# Mutating a minibinder against a nuclease

Target nuclease: MELQRFVYAATVKRVVDGDTADLVVDLGFHTSQEMRVRLLGINAPETYGVPHDSDEYQAGKRAADYLRERVEGKEVVLRTEKDRTGKYGRYLATLYLGETDVNEELVEKGLVKRATY

Starting binder: GFSFFKALEAAEEAGASKEELDKVEAKLEQIQNRALVERLMKKLEVLAKEAKSPEQRKGFEALYRQLATIRKEGKIDPLDLMEIANQMRIVYMQ

Structure prediction before any mutation:
Amino acid sequence: MELQRFVYAATVKRVVDGDTADLVVDLGFHTSQEMRVRLLGINAPETYGVPHDSDEYQAGKRAADYLRERVEGKEVVLRTEKDRTGKYGRYLATLYLGETDVNEELVEKGLVKRATY
Amino acid sequence: GFSFFKALEAAEEAGASKEELDKVEAKLEQIQNRALVERLMKKLEVLAKEAKSPEQRKGFEALYRQLATIRKEGKIDPLDLMEIANQMRIVYMQ
Repeated sequence: MELQRFVYAATVKRVVDGDTADLVVDLGFHTSQEMRVRLLGINAPETYGVPHDSDEYQAGKRAADYLRERVEGKEVVLRTEKDRTGKYGRYLATLYLGETDVNEELVEKGLVKRATY
Repeated sequence: GFSFFKALEAAEEAGASKEELDKVEAKLEQIQNRALVERLMKKLEVLAKEAKSPEQRKGFEALYRQLATIRKEGKIDPLDLMEIANQMRIVYMQ
């Protein structure tokens, strides 16, 4: 079964962690939708509820800090997947800054690992 | 007005577990989505009234009916709302 994909303009309001961001999607007509998305195809090291002096926390912080500096406050193109109710229970998205696939950039920088859903 | 992000951030600051945040997020999403359906339907009423042609008016009226159907669903998918908004832009540009 083919997944439906949608492409939308959005502003990154807040980077939550290395694979999760809060977006304001412009719907036009003075209307917007706030949406928390998970970056498709990657897993960042965990920071929530993890000791701050751990290697995992520090790696997750590096990923989140990079992503925040890269995209927070900026306009991105959001490509979403219709099947958001997979085993992770969130909207899955690829973020594009210009023509750059940010999800892939994080992998290429060694900040996150590839994942499958 | 209601802010999904402010409500979710408040739960995070209160020390909610990851599991609790997921449940809160789902509830808040539906609150926002239902409010958005009502707002888009009101916008479509105005757009249809101000339509430049009968074809454009029919386009807006069809989208209004699609939202009315979505409103009846037990769980509203925000991606459906985003697609409706995209179609509103397309009809508007006709």

All structures and binding outcomes here come from computational prediction, and none has been measured.

## Contacts near target Glu34 and Tyr48

The first mutant combined Q32E, E83D and R89K. Binder Gln32 hydrogen-bonded to the backbone of target Glu34, Glu83 lay against target Phe6, and Arg89 grazed the target's Phe29 region. Predicted binding was unchanged, and the starting design remained the current lead. Glu32 kept the hydrogen bond despite the nearby like charge, while Asp83 lost Phe6 and Lys89 settled against Phe29.

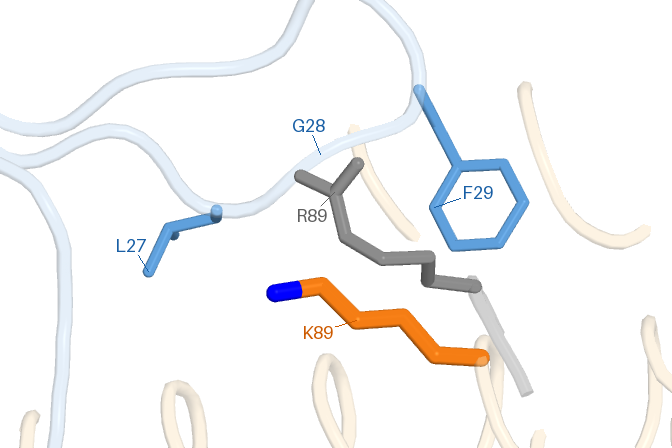
R89K near target Leu27, Gly28 and Phe29, with the old side chain in gray, the new one in orange and target residues in blue. The close-ups each come from a single predicted structure, whose polar contacts are dashed; the description keeps to bonds found in a majority of the models.

F5W, D80Y and R89E came next. In binder helix 1, Phe5 packed against target Lys13, Asp22, Leu23, Glu34 and Met35, with a backbone hydrogen bond to Glu34; Asp80 formed a salt bridge with target Lys82. The modelled interaction got weaker. Trp5 lost Leu23, Met35 and the backbone bond, and Tyr80 found no steady partner. Either the bulkier ring or the missing charge pair could have been responsible.

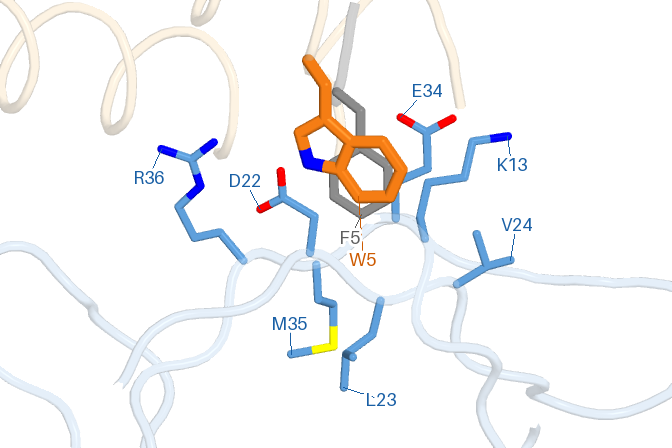
F5W among target Lys13, Asp22, Leu23, Glu34 and Met35.

F5V and E9D shortened Phe5 and Glu9, the latter salt-bridged to target Arg14. Predicted binding was reduced. Asp9 kept that bridge, but Val5 reached only target Lys13 and Asp22, and binder Ser3 lost its bond to target Glu34. Valine was probably too short to seat helix 1 there.

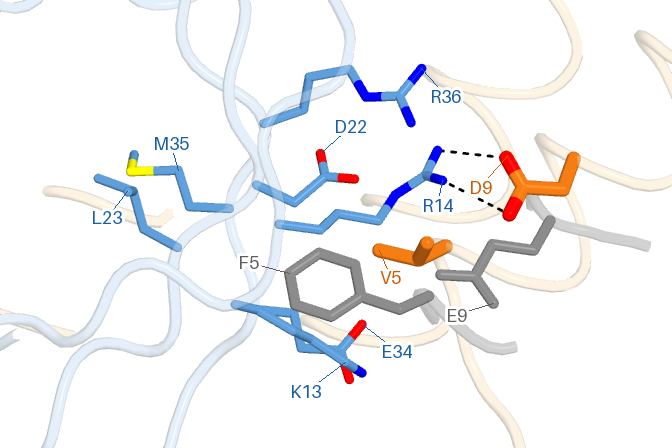
F5V and E9D near target Lys13, Arg14, Asp22 and Glu34.

In helix 2, K18Y and D22E replaced a lysine that brushed target Tyr48 and an aspartate paired with target Arg90. Predicted binding held steady. Tyr18 packed and hydrogen-bonded with Tyr48, while Glu22 gave up the salt bridge to lie against target Tyr88, so gain and loss may have cancelled.

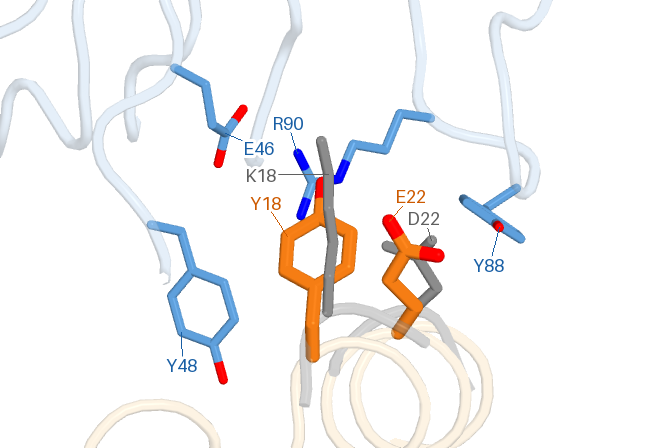
K18Y and D22E near target Glu46, Tyr48, Tyr88 and Arg90.

K18M changed the same lysine, alongside K75D at a binder loop position with no steady target contact. The modelled interaction was no different. Met18 packed against target Tyr48 and Asp75 stayed free, suggesting that extra packing on this tyrosine offered little.

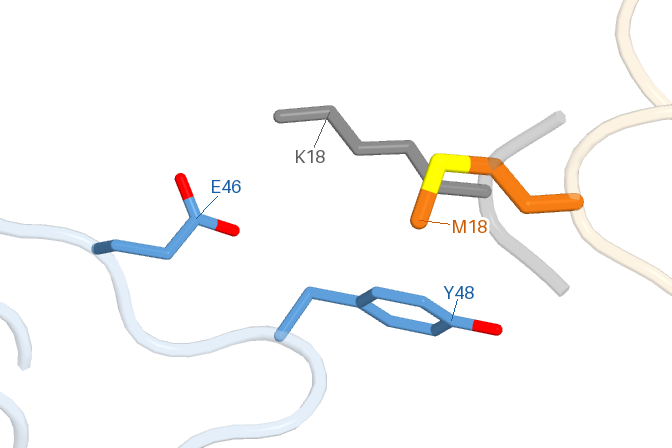
K18M beside target Glu46 and Tyr48.

Q32M, paired with K75L in the loop, replaced the glutamine bonded to target Glu34. Predicted binding was again unchanged. Met32 only skimmed target Gln33, and Leu75 made no steady contact. The glutamine's bond seemed dispensable, perhaps because binder Asn33 and Arg39 formed new ones nearby.

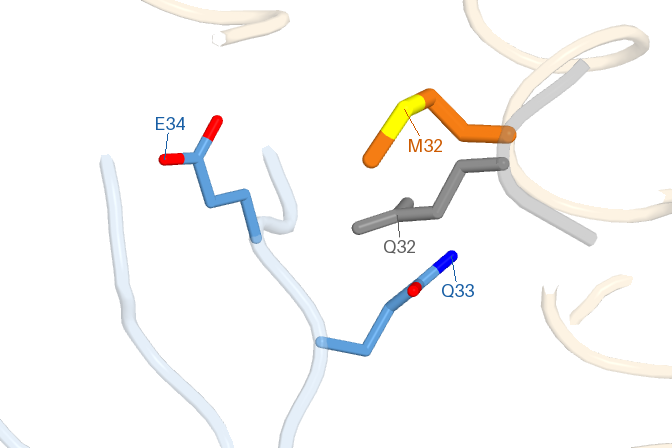
Q32M next to target Gln33 and Glu34.

## Helix 1 and the interface margins

F5L, E9R and L81A altered the phenylalanine packed on target Glu34, the glutamate paired with target Arg14, and a leucine that scarcely reached target Gln33. Predicted binding improved, and this mutant became the current lead. Leu5 kept the packing on target Asp22 and Glu34 and the backbone bond that tryptophan and valine had lost. Arg9 lay against Arg14 despite their like charges, and Ala81 had no steady contact. The contacts did not clearly explain the gain, and no mutation could be credited alone.

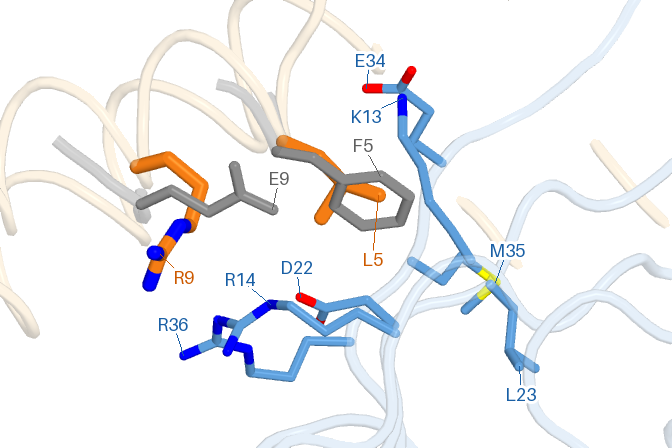
F5L and E9R near target Lys13, Arg14, Asp22 and Glu34.

K75E and M93F changed binder residues that had no lasting contact with the target. The modelled interaction stayed level. Neither replacement found a partner, consistent with both positions lying outside the interface.

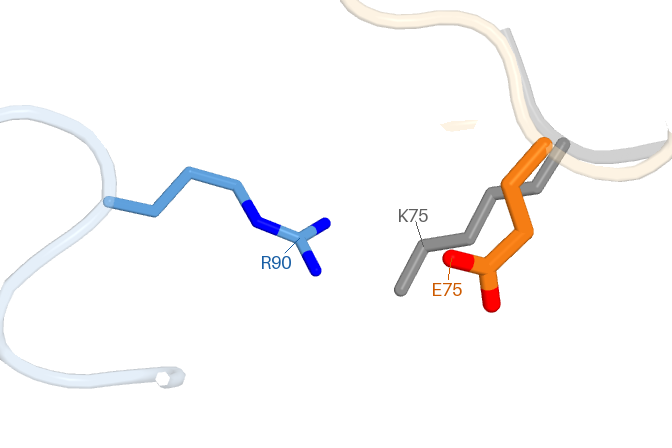
K75E with target Arg90.

E29A trimmed a glutamate that by then only grazed target Tyr91, and K75R varied the loop again. Together they were expected neither to help nor to hurt. Neither new residue held a contact, and new contacts elsewhere with target Tyr48 and Tyr88 brought no evident benefit.

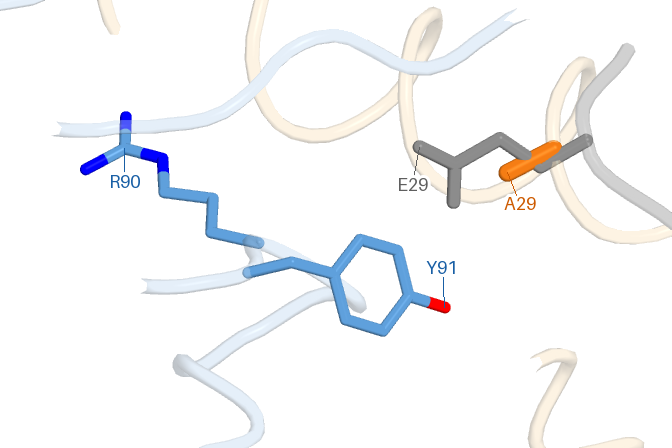
E29A near target Arg90 and Tyr91.

## Contacts near target Gln33, Tyr8 and Arg36

Q32S and N86Q were introduced together. Binder Gln32 touched target Gln33 and Glu34, while Asn86, in helix 4, rested on target Tyr8. The modelled interaction got stronger, making this the current lead. Ser32 hydrogen-bonded to Gln33, and binder Arg39 gained bonds to Gln33 and the backbone of target Ser32. Gln86 kept Tyr8 and, being longer, reached the backbone of target Val7. Better-placed hydrogen bonds at either site plausibly contributed.

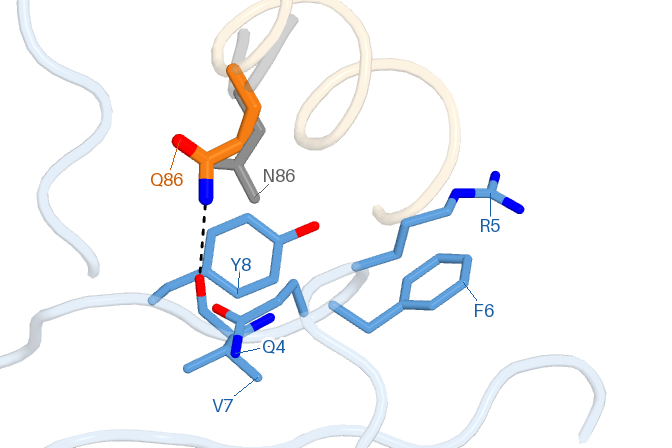
N86Q beside target Phe6, Val7 and Tyr8.

E12L and A26L placed leucines at binder Glu12, which bridged target Arg14 and Arg36, and at Ala26, which had no steady partner. Predicted binding was reduced. Neither leucine engaged the target, and binder Ser3 and Phe4 came away from target Glu34. Losing the acid between the arginines probably loosened helix 1.

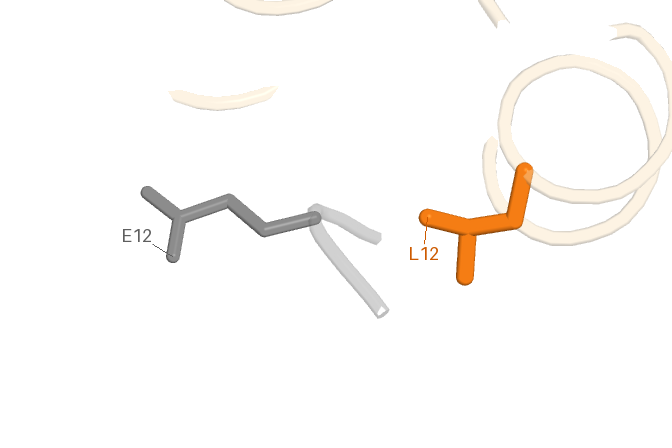
E12L, with the old binder laid onto the new pose and no target residue close enough to draw.

L8Y and R39K replaced a leucine in slight contact with target Arg36 and the arginine bonded to target Ser32 and Gln33. The pair was expected to hurt. Tyr8 found no steady contact, Lys39 merely packed on target Thr31, and binder Leu5 lost target Asp22 and Glu34. The ring may have displaced helix 1, or lysine may have been unable to reproduce arginine's hydrogen bonds.

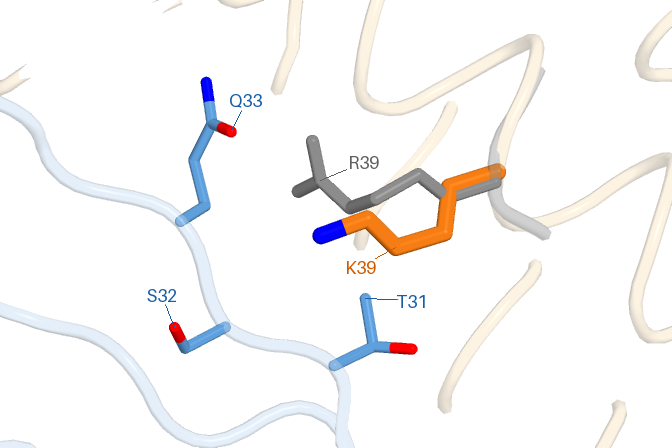
R39K near target Thr31, Ser32 and Gln33.

Another mutant carried E25D, L36S and R89M. Binder Glu25 paired with target Arg36, Leu36 packed on target Leu27 and Gln33, and Arg89 lay on target Phe29. Predicted binding fell sharply. Asp25 kept its salt bridge and Met89 its packing, but Ser36 exchanged the Leu27 contact for hydrogen bonds to target Ser32 and Gln33. Lost hydrophobic cover was a likely cause, although binder Ser3 and Phe4 also left target Glu34.

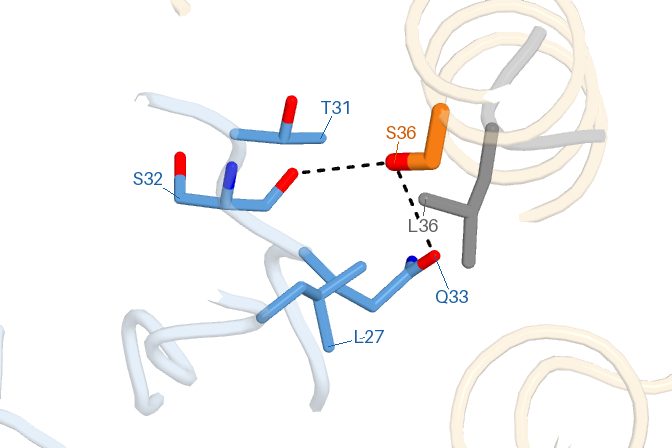
L36S near target Leu27, Thr31, Ser32 and Gln33.

## Helix 4 and the target's Leu27 and Tyr91 surfaces

E19D shortened a glutamate with no steady partner, and A85V enlarged an alanine packed on target Leu27. The modelled interaction weakened. Asp19 remained free and Val85 added target Phe29, but binder Met82 lost target Val25, and Glu83 lost its bonds to target Phe6 and Tyr8. The branched side chain may have nudged helix 4 out of position.

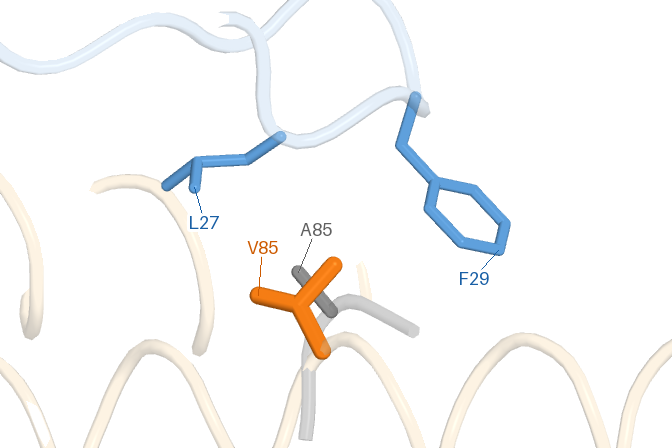
A85V against target Leu27 and Phe29.

A26E and P78L changed a noncontacting alanine and the proline that rested on target Tyr91. Predicted binding was unchanged. Glu26 found no partner, while Leu78 extended to target Gln33 and Met35 and made a backbone bond to Tyr91. The site apparently accepted extra bulk without rewarding it.

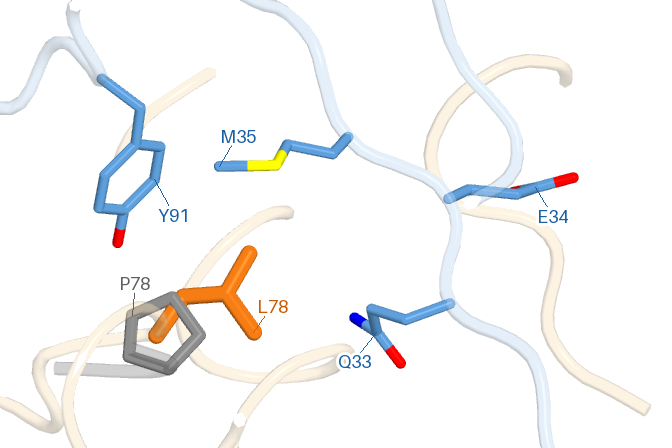
P78L among target Gln33, Met35 and Tyr91.

E25K reversed the charge facing target Arg36, and A85N put an amide at the alanine on target Leu27. Predicted binding was greatly reduced. Lys25 lost the salt bridge and hardly reached the target. Asn85 bonded to the Leu27 backbone, but binder Met82 again lost target Val25. That loss, shared with the Val85 mutant, suggested crowding at position 85, though the lysine could also have contributed.

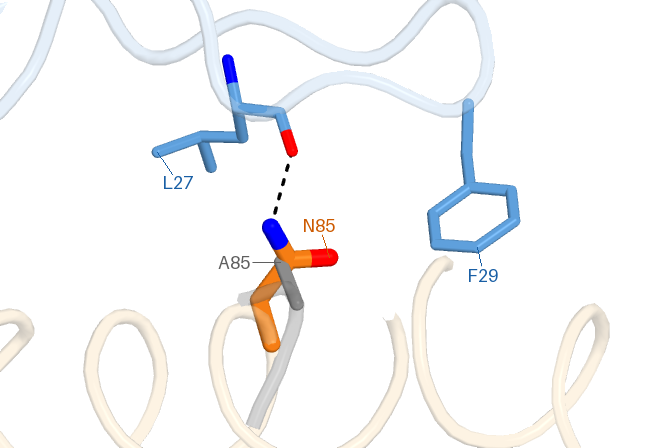
A85N beside target Leu27 and Phe29.

E25R and P78A revisited the glutamate paired with target Arg36 and the proline on target Tyr91. The modelled interaction strengthened, and the mutant became the current lead. Arg25 hydrogen-bonded to the backbones of target Tyr88 and Gly89 and packed on Arg90, while binder Lys18 gained a salt bridge with target Glu46. Ala78, which unlike proline has a backbone NH, bonded to Tyr91. Arginine's reach and multiple donors may have replaced the lost bridge where lysine had not, but its effect was not isolated.

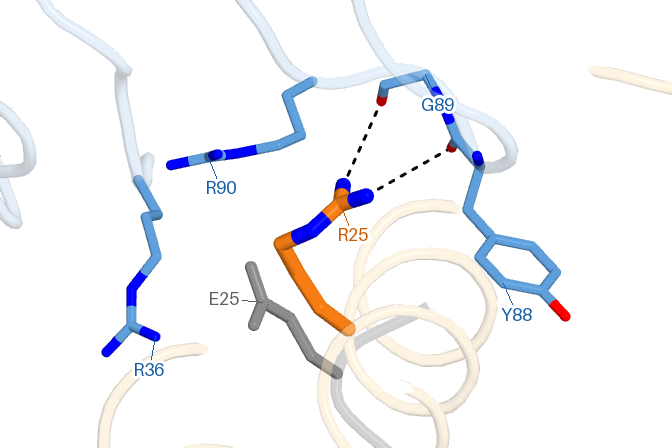
E25R near target Arg36, Tyr88, Gly89 and Arg90.

E12W and M82V replaced the glutamate between target Arg14 and Arg36 and the methionine spanning target Tyr8, Val25, Leu27 and Met35. The modelled interaction became much weaker. Trp12 had no steady contact, and binder Ser3 and Phe4 left target Glu34, as they had with Leu12. Val82 no longer reached Val25 or Met35, so both ends of the interface probably suffered.

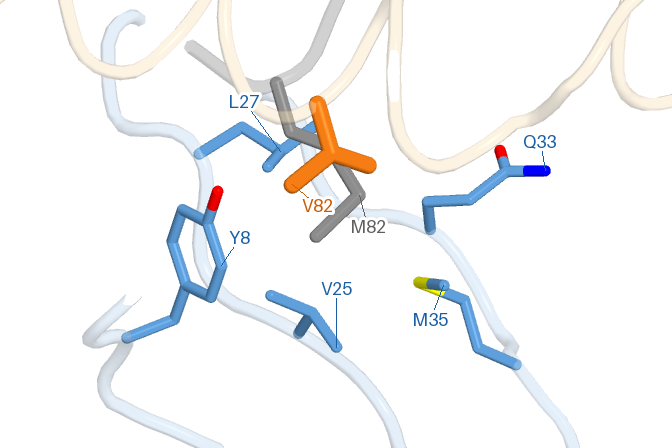
M82V among target Tyr8, Val25, Leu27 and Met35.

L5R and M82I changed the leucine on target Lys13, Asp22 and Glu34, along with the same methionine. Predicted binding dropped steeply. Arg5 formed a salt bridge with Glu34 but sat near target Lys13, Arg14 and Arg36, and binder Ser3 and Phe4 lost their hold. Ile82 kept target Met35 yet missed Val25. Charge repulsion and shorter reach were both plausible causes.

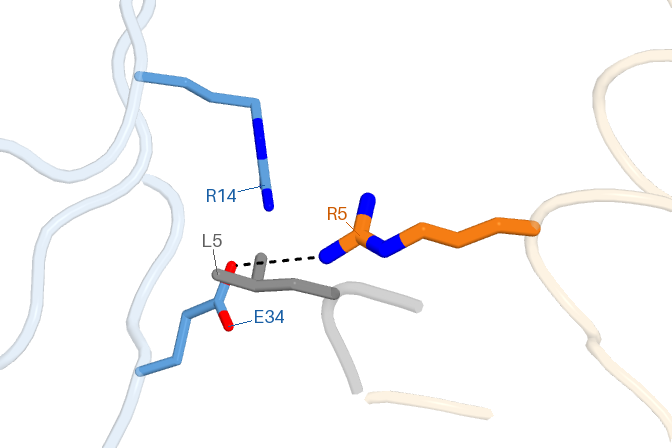
L5R near target Arg14 and Glu34, with the old binder laid onto the new pose.

## What the target wants from a binder

The best design carried F5L, E9R, E25R, Q32S, P78A, L81A and N86Q. Its interface was confidently modelled, and its predicted binding was far stronger than that of the starting binder.

Final binder: GFSFLKALRAAEEAGASKEELDKVRAKLEQISNRALVERLMKKLEVLAKEAKSPEQRKGFEALYRQLATIRKEGKIDALDAMEIAQQMRIVYMQ

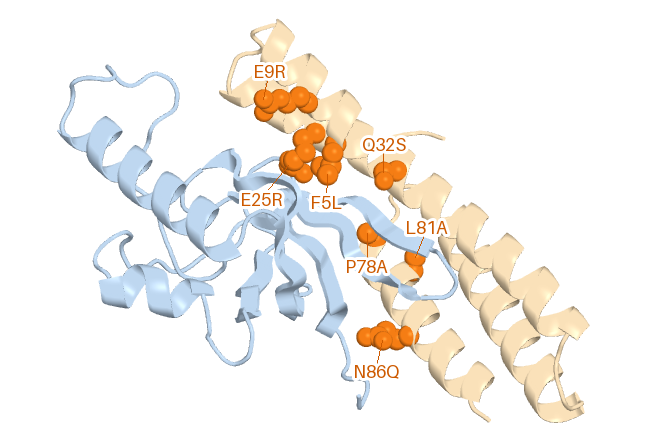
The final complex, with the target in pale blue, the binder in pale orange and side chains that differ from the start as orange spheres.

Because mutations were tested in groups, the preferences at individual positions are inferences. In binder helix 1, the predictions favored leucine at position 5, glutamate at 12 facing target Arg14 and Arg36, and residues 3 to 5 held against target Glu34. Along the target's hydrophobic surface around Val25 and Leu27, they favored leucine at binder position 36, a long, unbranched methionine at 82 and a small alanine at 85.

Around these anchors, the predictions favored hydrogen bonds, often to the target's backbone: binder Arg25 to Tyr88 and Gly89, binder Ser32 and Arg39 to the Ser32–Gln33 segment, binder Ala78 to Tyr91, and binder Gln86 to Val7. Binder positions 18, 75 and 93 tolerated the changes tried.

The substitutions to avoid, on these predictions, were tryptophan, valine or arginine at binder position 5, hydrophobic residues at 12, serine at 36, valine or isoleucine at 82, and larger side chains at 85. New contacts did not rescue predicted binding when they came at the expense of the grip on target Glu34 or the packing on target Val25 and Leu27.